One exposed tyrosine stands out on a helix of this target, a HigB-family toxin from Alphaproteobacteria, the toxin half of a toxin-antitoxin pair. Around it the site mixes greasy patches with charged side chains and the edge of a strand, so a binder needs several kinds of contact at once. Our binder is a nanobody, which reaches the target mostly through its three variable loops (CDR1, CDR2 and CDR3). Everything here, structures and binding effects alike, is computed; nothing has been measured.

Target sequence: MRVIARNVLLTYARVHAETAIPLERWYRLVRAANWTSMDDIRRAAPKSKVLNRDRIRFEVAGGDYRLIAAFDFRRQIAFVKFIGTHAEYDAIDALTVARF

Starting nanobody: QVQLQESGGGLVAAGGSLRLSCAASGNASSIFETGWYRQAPGKERELVASIIADGTTGYADSVKGRFTISRDNAKNTVYLAMASLKPEDTAVYYCAAATGAIAGRFVTNERYYKYWGQGTQVTVSS

Here is the predicted structure of the unmutated complex.
Amino acid sequence: MRVIARNVLLTYARVHAETAIPLERWYRLVRAANWTSMDDIRRAAPKSKVLNRDRIRFEVAGGDYRLIAAFDFRRQIAFVKFIGTHAEYDAIDALTVARF
Amino acid sequence: QVQLQESGGGLVAAGGSLRLSCAASGNASSIFETGWYRQAPGKERELVASIIADGTTGYADSVKGRFTISRDNAKNTVYLAMASLKPEDTAVYYCAAATGAIAGRFVTNERYYKYWGQGTQVTVSS
């Protein structure tokens, strides 16, 4: 699947070096995937949590970090919405973050 | 664990210029995005400019072409250069910082910004 925008993950990893390897692993997992449903994602990432029709939260770096992505299965695109600590994730509205 | 302090506000005539500074201390290296908000009397706070750690900037339509946001990483300081000032720019200006990363441009949701300065008054006289 295509990942939009990977530059957010790269910039975040520069600021939080401990996330660099875990975020690269997540990126490669999604890039290599041909997921067609949330169930496909849940099988590949069992610690993930479906948030709504198109959004899912991932655990990164042993659960210290949270990543939110929105998936367009028809176009095969994953949109990165948020990356932050567990505490920062708890402080945001996961359903609406990065809506414009 | 991030502290922000604004400076550079004051009184200026219409058409004039000011430069605001936002000095970050504490764990300033953890900042992903810094924004300048303003609040005029009787109005809601609005985001006027933002800068991401990769140098990407964004501006509100009302200030585009007049305001410039920039960062000096050596000083942990973000600047707002304001030119061609109008009476409508009169407000308290707040610096805000986020340590989480929201994808996309010009995120206006105040809850994204966990850390806030105390504000600096800008007054533009006719």

Residues are numbered sequentially along each chain. The tyrosine is the target's Tyr12. In the starting model, Phe32 in CDR1 packs on it and on its helix neighbor Thr11, while Asp54 in CDR2 also packs on Thr11. CDR3 does the rest: Thr99 and Gly100 hydrogen-bond to the target's Glu88, Ala101 and Ala103 pair backbone to backbone with Ile83 and Lys81 on the strand, and Ile102 packs on Val97 and Ala98. Each design below changes the reference, meaning the best design so far, and a mutation is kept only if it is predicted to bind better.

The design A53S works in CDR2, where the binder's Ala53 makes light contact with the target's Thr11, Arg14 and Val15. For the A53S variant, predicted affinity for the target falls relative to the reference. The model gives no reliable placement for Ser53, so its contacts are unknown. Perhaps the added hydroxyl suits this close, partly greasy spot less well than a plain methyl.

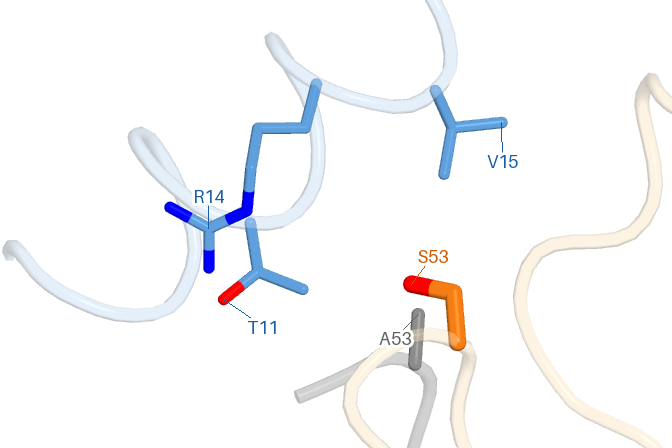
Close-up of A53S, with the old side chain in gray, the new one in orange and the target's Thr11, Arg14 and Val15 in blue. Each close-up shows one of several predicted models, with close polar atoms joined by dashes; the description keeps to bonds found in a majority of the models.

The design I102W changes the CDR3 residue that packs on the target's Val97 and Ala98. The predicted verdict on I102W is reduced binding. No trustworthy pose shows where the tryptophan goes; its much larger ring system may not fit where isoleucine did.

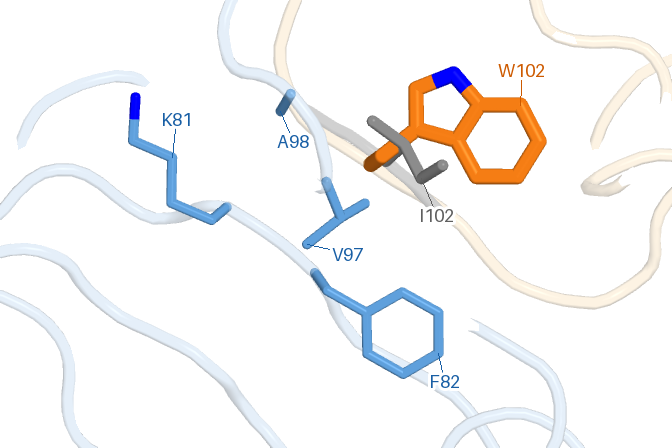
Close-up of I102W with the target's Lys81, Phe82, Val97 and Ala98.

The design S30I turns to CDR1, where Ser30 lightly touches the target's Val15 and His16. S30I on the binder: predicted binding is down versus the reference. The variant's pose is uncertain, and the serine's slight contacts do not explain the loss.

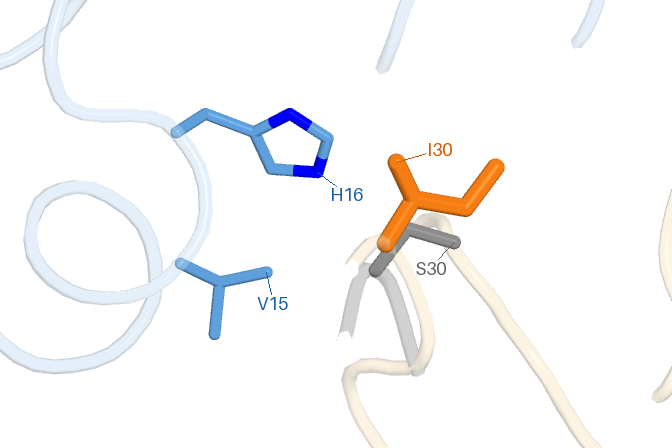
Close-up of S30I with the target's Val15 and His16.

The design G104I replaces a CDR3 glycine that just grazes the target's Phe100. G104I is predicted to be unfavorable for binding. The variant cannot be placed with confidence. Glycine is the most flexible residue, so a bulky, branched side chain may restrict the loop here.

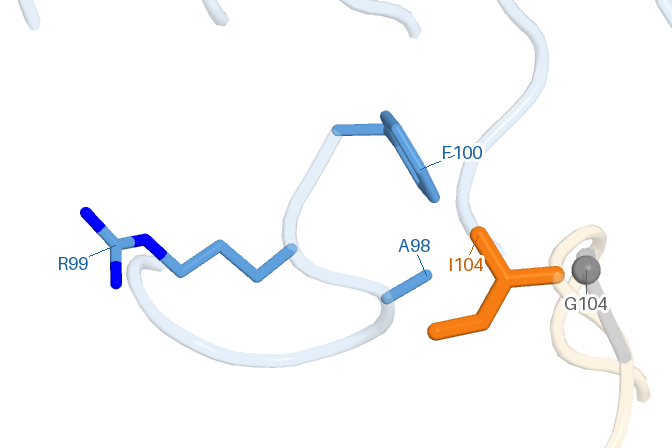
Close-up of G104I with the target's Ala98, Arg99 and Phe100.

The design F32N replaces the CDR1 phenylalanine that packs on the target's Thr11 and Tyr12. The comment to attach to F32N is that it seems, by prediction, to hurt binding badly. How Asn32 would sit is unclear, but a small polar side chain cannot supply the aromatic surface that phenylalanine lays against Tyr12, which probably accounts for much of the loss.

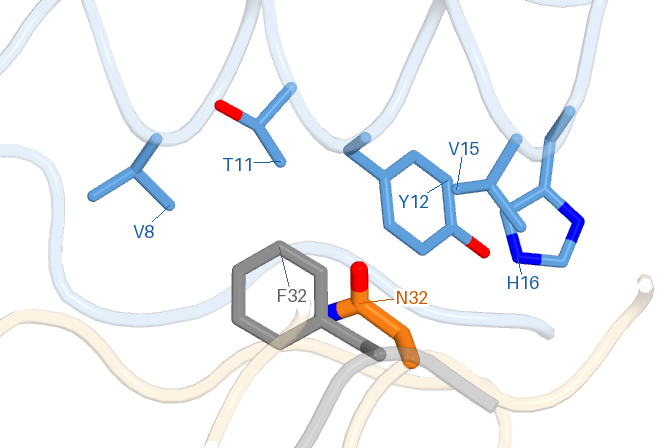
Close-up of F32N with the target's Val8, Thr11, Tyr12, Val15 and His16.

The design A53F returns to Ala53, the small CDR2 residue lightly touching Thr11, Arg14 and Val15 of the target. It is A53F that is being evaluated, and the resulting binder is predicted to be looser than the reference. The model does not settle on a pose. With serine also predicted to be worse, the position seems to prefer something both small and apolar, and phenylalanine is probably too big.

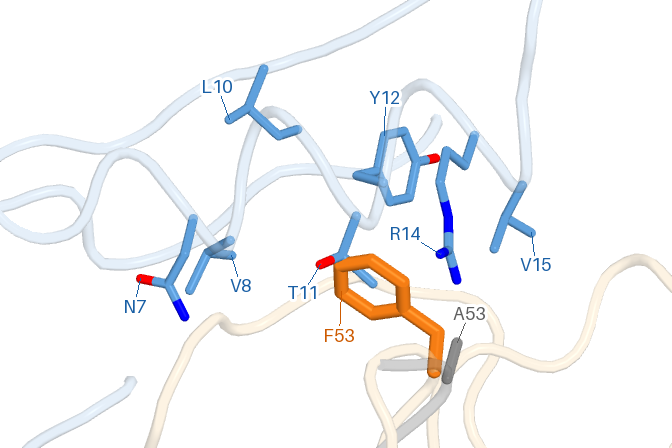
Close-up of A53F, laid onto the earlier design's pose, with the target's Asn7, Val8, Leu10, Thr11, Tyr12, Arg14 and Val15.

The design F32W keeps an aromatic residue in CDR1 but enlarges it, at the position that packs on the target's Thr11 and Tyr12. For the F32W variant, predicted affinity for the target falls far below that of the reference. Again there is no dependable pose. Aromatic character alone is evidently not enough in the prediction, and the extra bulk is a likely culprit.

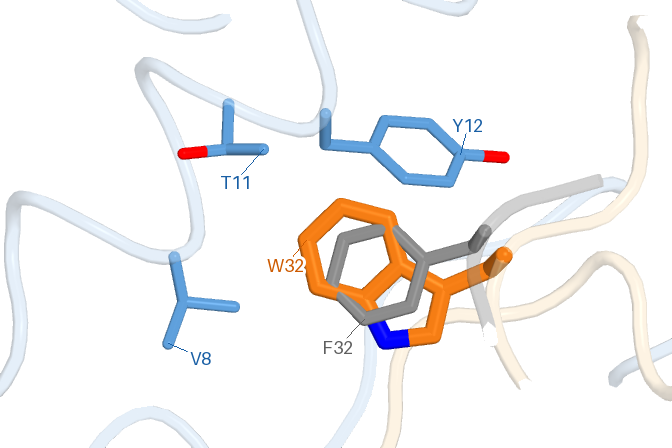
Close-up of F32W with the target's Val8, Thr11 and Tyr12.

The design A103D alters a CDR3 alanine that packs on the target's Lys81 and pairs with it backbone to backbone. The predicted verdict on A103D is reduced binding. The new side chain's position is not resolved. An acid beside a lysine might be expected to help, so simple charge matching does not explain this result.

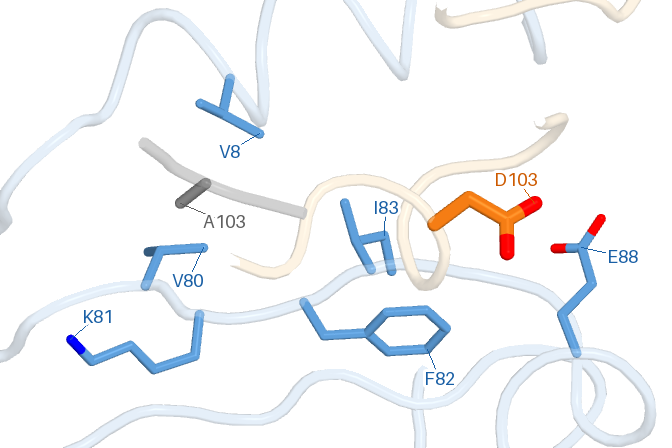
Close-up of A103D, laid onto the earlier design's pose, with the target's Val80, Lys81, Phe82, Ile83, Val8 and Glu88.

The design R105H changes a CDR3 arginine that only brushes the target's Phe100. R105H on the binder: predicted binding is down versus the reference. The model offers no firm pose, and so slight a contact leaves the drop unexplained.

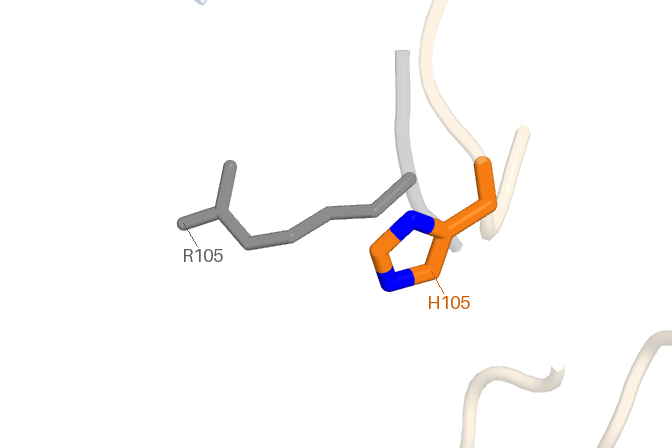
Close-up of R105H, where no target residue is close enough to be drawn.

The design T99I replaces the CDR3 threonine that hydrogen-bonds to the target's Glu88. T99I is predicted to be unfavorable for binding. Ile99 has no well-defined pose, but its hydrocarbon side chain cannot hydrogen-bond, so the link to Glu88 is probably lost.

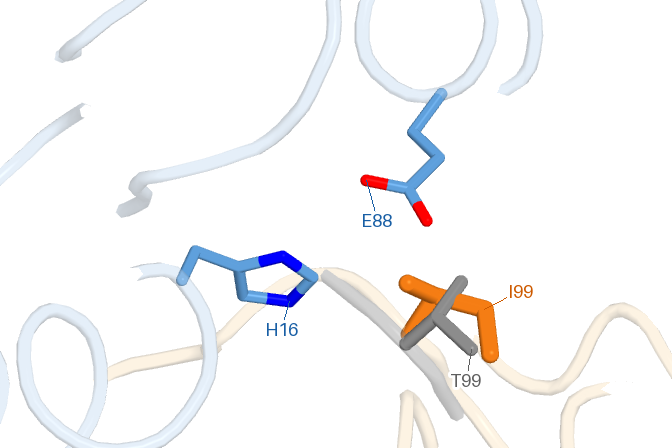
Close-up of T99I with the target's His16 and Glu88.

The design T99R puts a long, positively charged side chain at the same position, facing the same Glu88. The comment to attach to T99R is that it seems, by prediction, to hurt binding. The pose is too uncertain to show whether arginine reaches the acid. Opposite charge does not rescue the position, perhaps because arginine is so much larger than threonine.

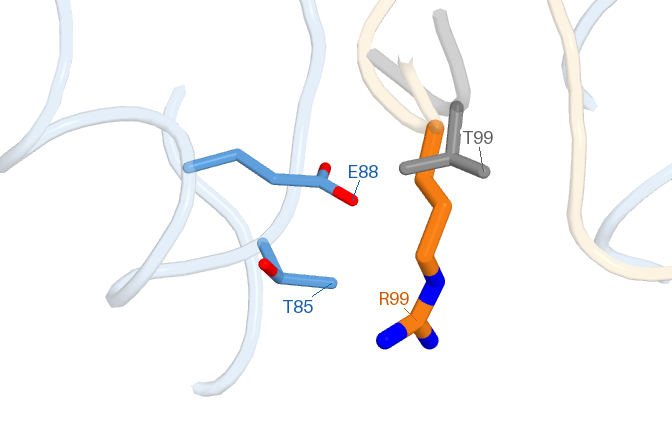
Close-up of T99R with the target's Thr85 and Glu88.

The design A101V modifies the CDR3 alanine that packs on the target's Tyr12 and pairs through its backbone with Ile83. It is A101V that is being evaluated, and the resulting binder is predicted to be far looser than the reference. No confident placement emerges. Valine is only slightly larger and just as greasy, so the likely problem is a lack of room.

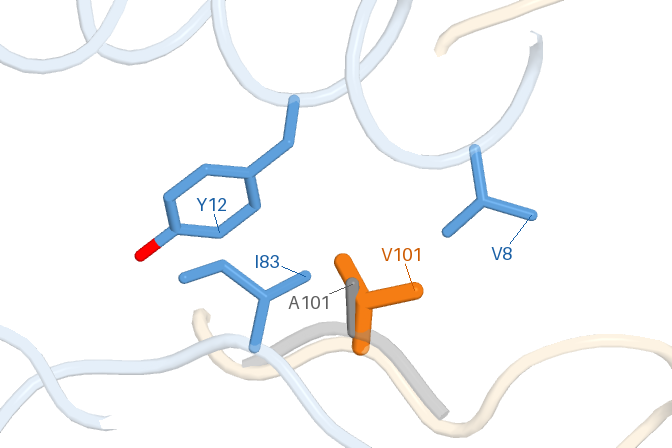
Close-up of A101V with the target's Val8, Tyr12 and Ile83.

The design G100A adds a single methyl group in CDR3, where Gly100 hydrogen-bonds through its backbone to the target's Glu88. For the G100A variant, predicted affinity for the target rises relative to the reference. Ala100 now packs on Phe82 and Glu88, although the backbone hydrogen bond no longer appears. The extra apolar surface against Phe82 is a plausible source of the gain. G100A is kept and joins the reference.

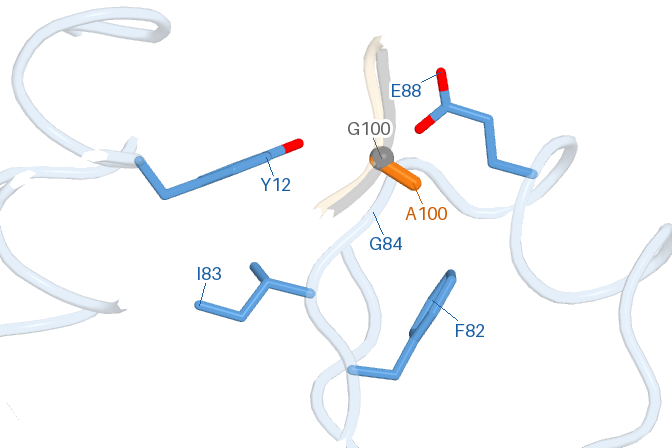
Close-up of G100A with the target's Tyr12, Phe82, Ile83, Gly84 and Glu88.

The design S30L revisits CDR1. In the current reference, Ser30 makes a backbone hydrogen bond to the target's His16. The predicted verdict on S30L is essentially unchanged binding, so the reference stays put. Leu30 packs on His16 but loses the hydrogen bond, and the two effects may roughly cancel.

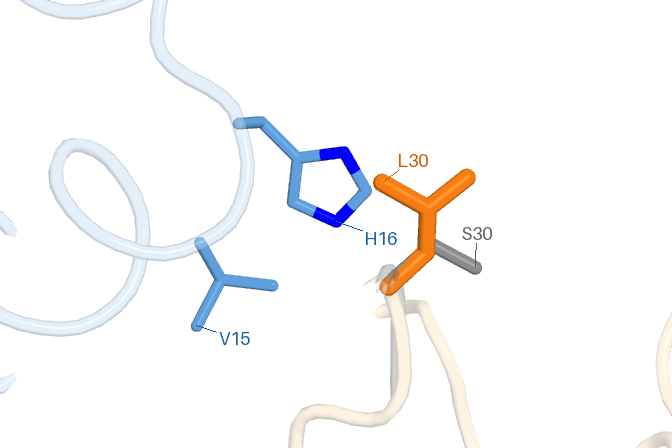
Close-up of S30L with the target's Val15 and His16.

The design S30R places a long, positively charged side chain at that same position, again replacing the serine whose backbone bonds to His16. S30R on the binder: predicted binding is up versus the reference. Arg30 keeps the backbone hydrogen bond, packs on His16, adds hydrogen bonds to His16 and Tyr65, and forms a salt bridge with the target's Glu18. That pairing of opposite charges probably contributes to the gain. S30R is kept alongside G100A.

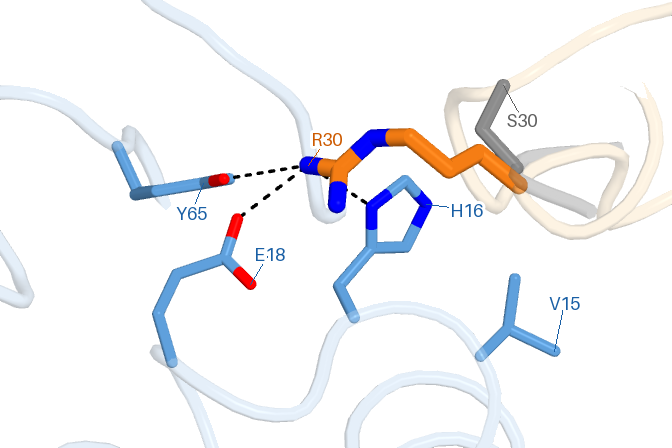
Close-up of S30R with the target's Val15, His16, Glu18 and Tyr65.

The design F32Y adds one hydroxyl to the CDR1 ring that packs on the target's Thr11 and Tyr12. F32Y is predicted to be favorable for binding. Tyr32 still packs on both residues and now on Val15 as well. Keeping the ring while widening its contact is the likely benefit. F32Y is kept too.

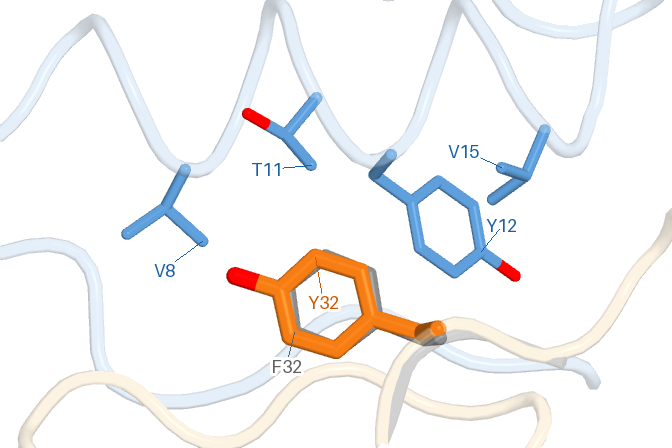
Close-up of F32Y with the target's Val8, Thr11, Tyr12 and Val15.

The design I52H changes a CDR2 isoleucine with only a faint contact to the target's Thr11. The comment to attach to I52H is that it seems, by prediction, to hurt binding. His52 holds no lasting contact with the target, and nearby Tyr32 loses its packing on Val15. A more polar side chain may support the surrounding loops less well.

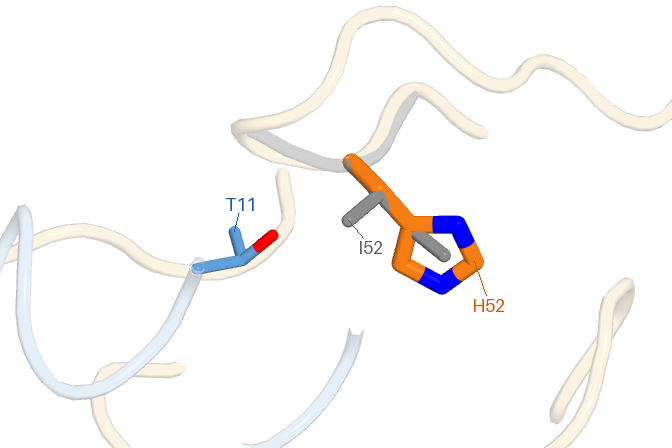
Close-up of I52H with the target's Thr11.

The design Y32N removes the ring that packs on the target's Thr11, Tyr12 and Val15. It is Y32N that is being evaluated, and the resulting binder is predicted to be looser than the reference. Asn32 makes only glancing contact with those three residues, and the binder's Asp54 loses a hydrogen bond to the target's Asn7. The missing aromatic surface is the simplest explanation, as it was for F32N.

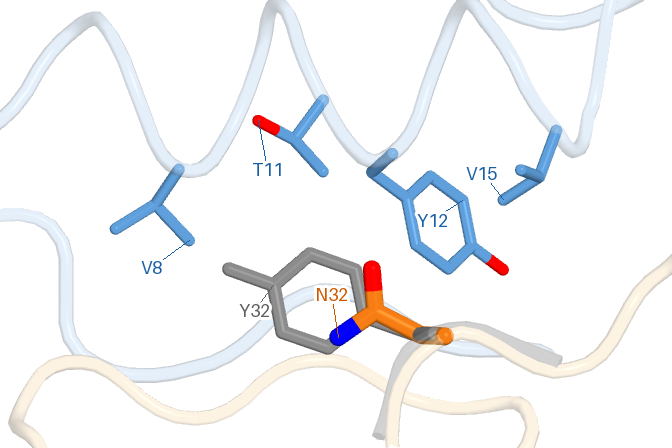
Close-up of Y32N with the target's Val8, Thr11, Tyr12 and Val15.

The design A101P puts a rigid ring at the CDR3 alanine that packs on Tyr12 and pairs with the backbone of Ile83. For the A101P variant, predicted affinity for the target falls far below that of the reference. The model finds no convincing pose. Proline constrains the backbone, which may upset the pairing with the strand.

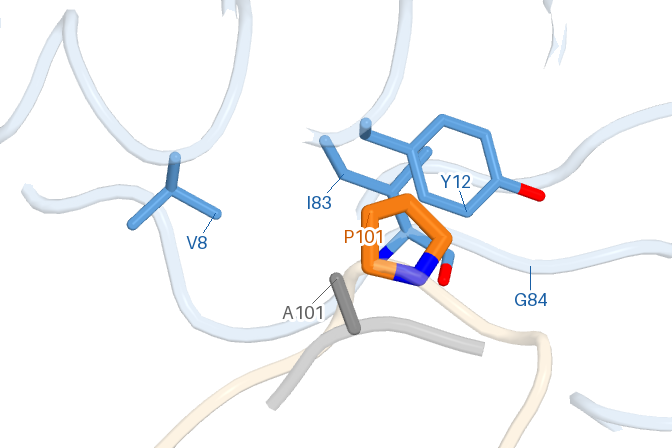
Close-up of A101P, laid onto the earlier design's pose, with the target's Val8, Tyr12, Ile83 and Gly84.

The best design overall therefore carries S30R/F32Y/G100A, and it is predicted to bind far better than the starting nanobody.

Best nanobody: QVQLQESGGGLVAAGGSLRLSCAASGNASRIYETGWYRQAPGKERELVASIIADGTTGYADSVKGRFTISRDNAKNTVYLAMASLKPEDTAVYYCAAATAAIAGRFVTNERYYKYWGQGTQVTVSS

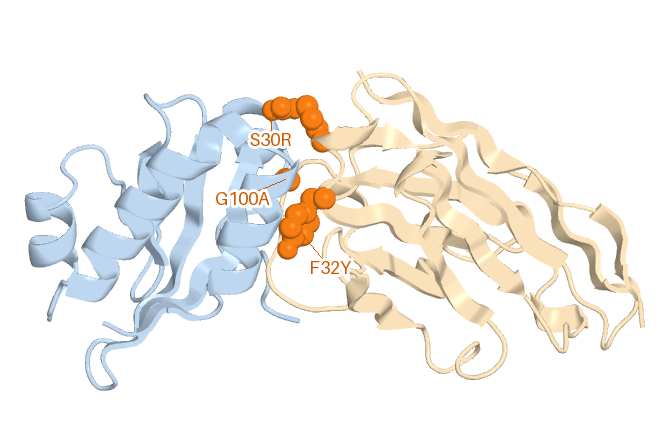
The whole final complex, with the target in pale blue, the binder in pale orange and the side chains that differ from the start as orange spheres.

What does this target want from a binder? The predictions favor an aromatic side chain of moderate size at position 32, set against Thr11, Tyr12 and Val15: tyrosine ranks above phenylalanine, while tryptophan and asparagine do poorly. At position 30 they favor arginine, which reaches Glu18, His16 and Tyr65; a greasy side chain there gains nothing.

In CDR3, small residues should follow the strand. Alanine at 101 keeps its backbone pairing with Ile83 and its packing on Tyr12, and both valine and proline cost a great deal. Alanine at 100 is favored over glycine, and alanine at 103 over aspartate. Threonine at 99 suits Glu88 better than isoleucine or arginine, and isoleucine at 102 suits Val97 and Ala98 better than tryptophan. In CDR2, position 53 favors alanine over both serine and phenylalanine, and isoleucine at 52 is worth keeping even though it hardly contacts the target. Asp54, which hydrogen-bonds to Asn7, and Arg111, whose side chain hydrogen-bonds to the backbone of Ala91, also belong to the final modelled interface, but neither was varied, so their importance remains open.

The main things to avoid are bulk where CDR3 runs close to the strand, loss of the ring at 32, and the assumption that an opposite charge always helps: it appears to at position 30, but not at 99 or 103.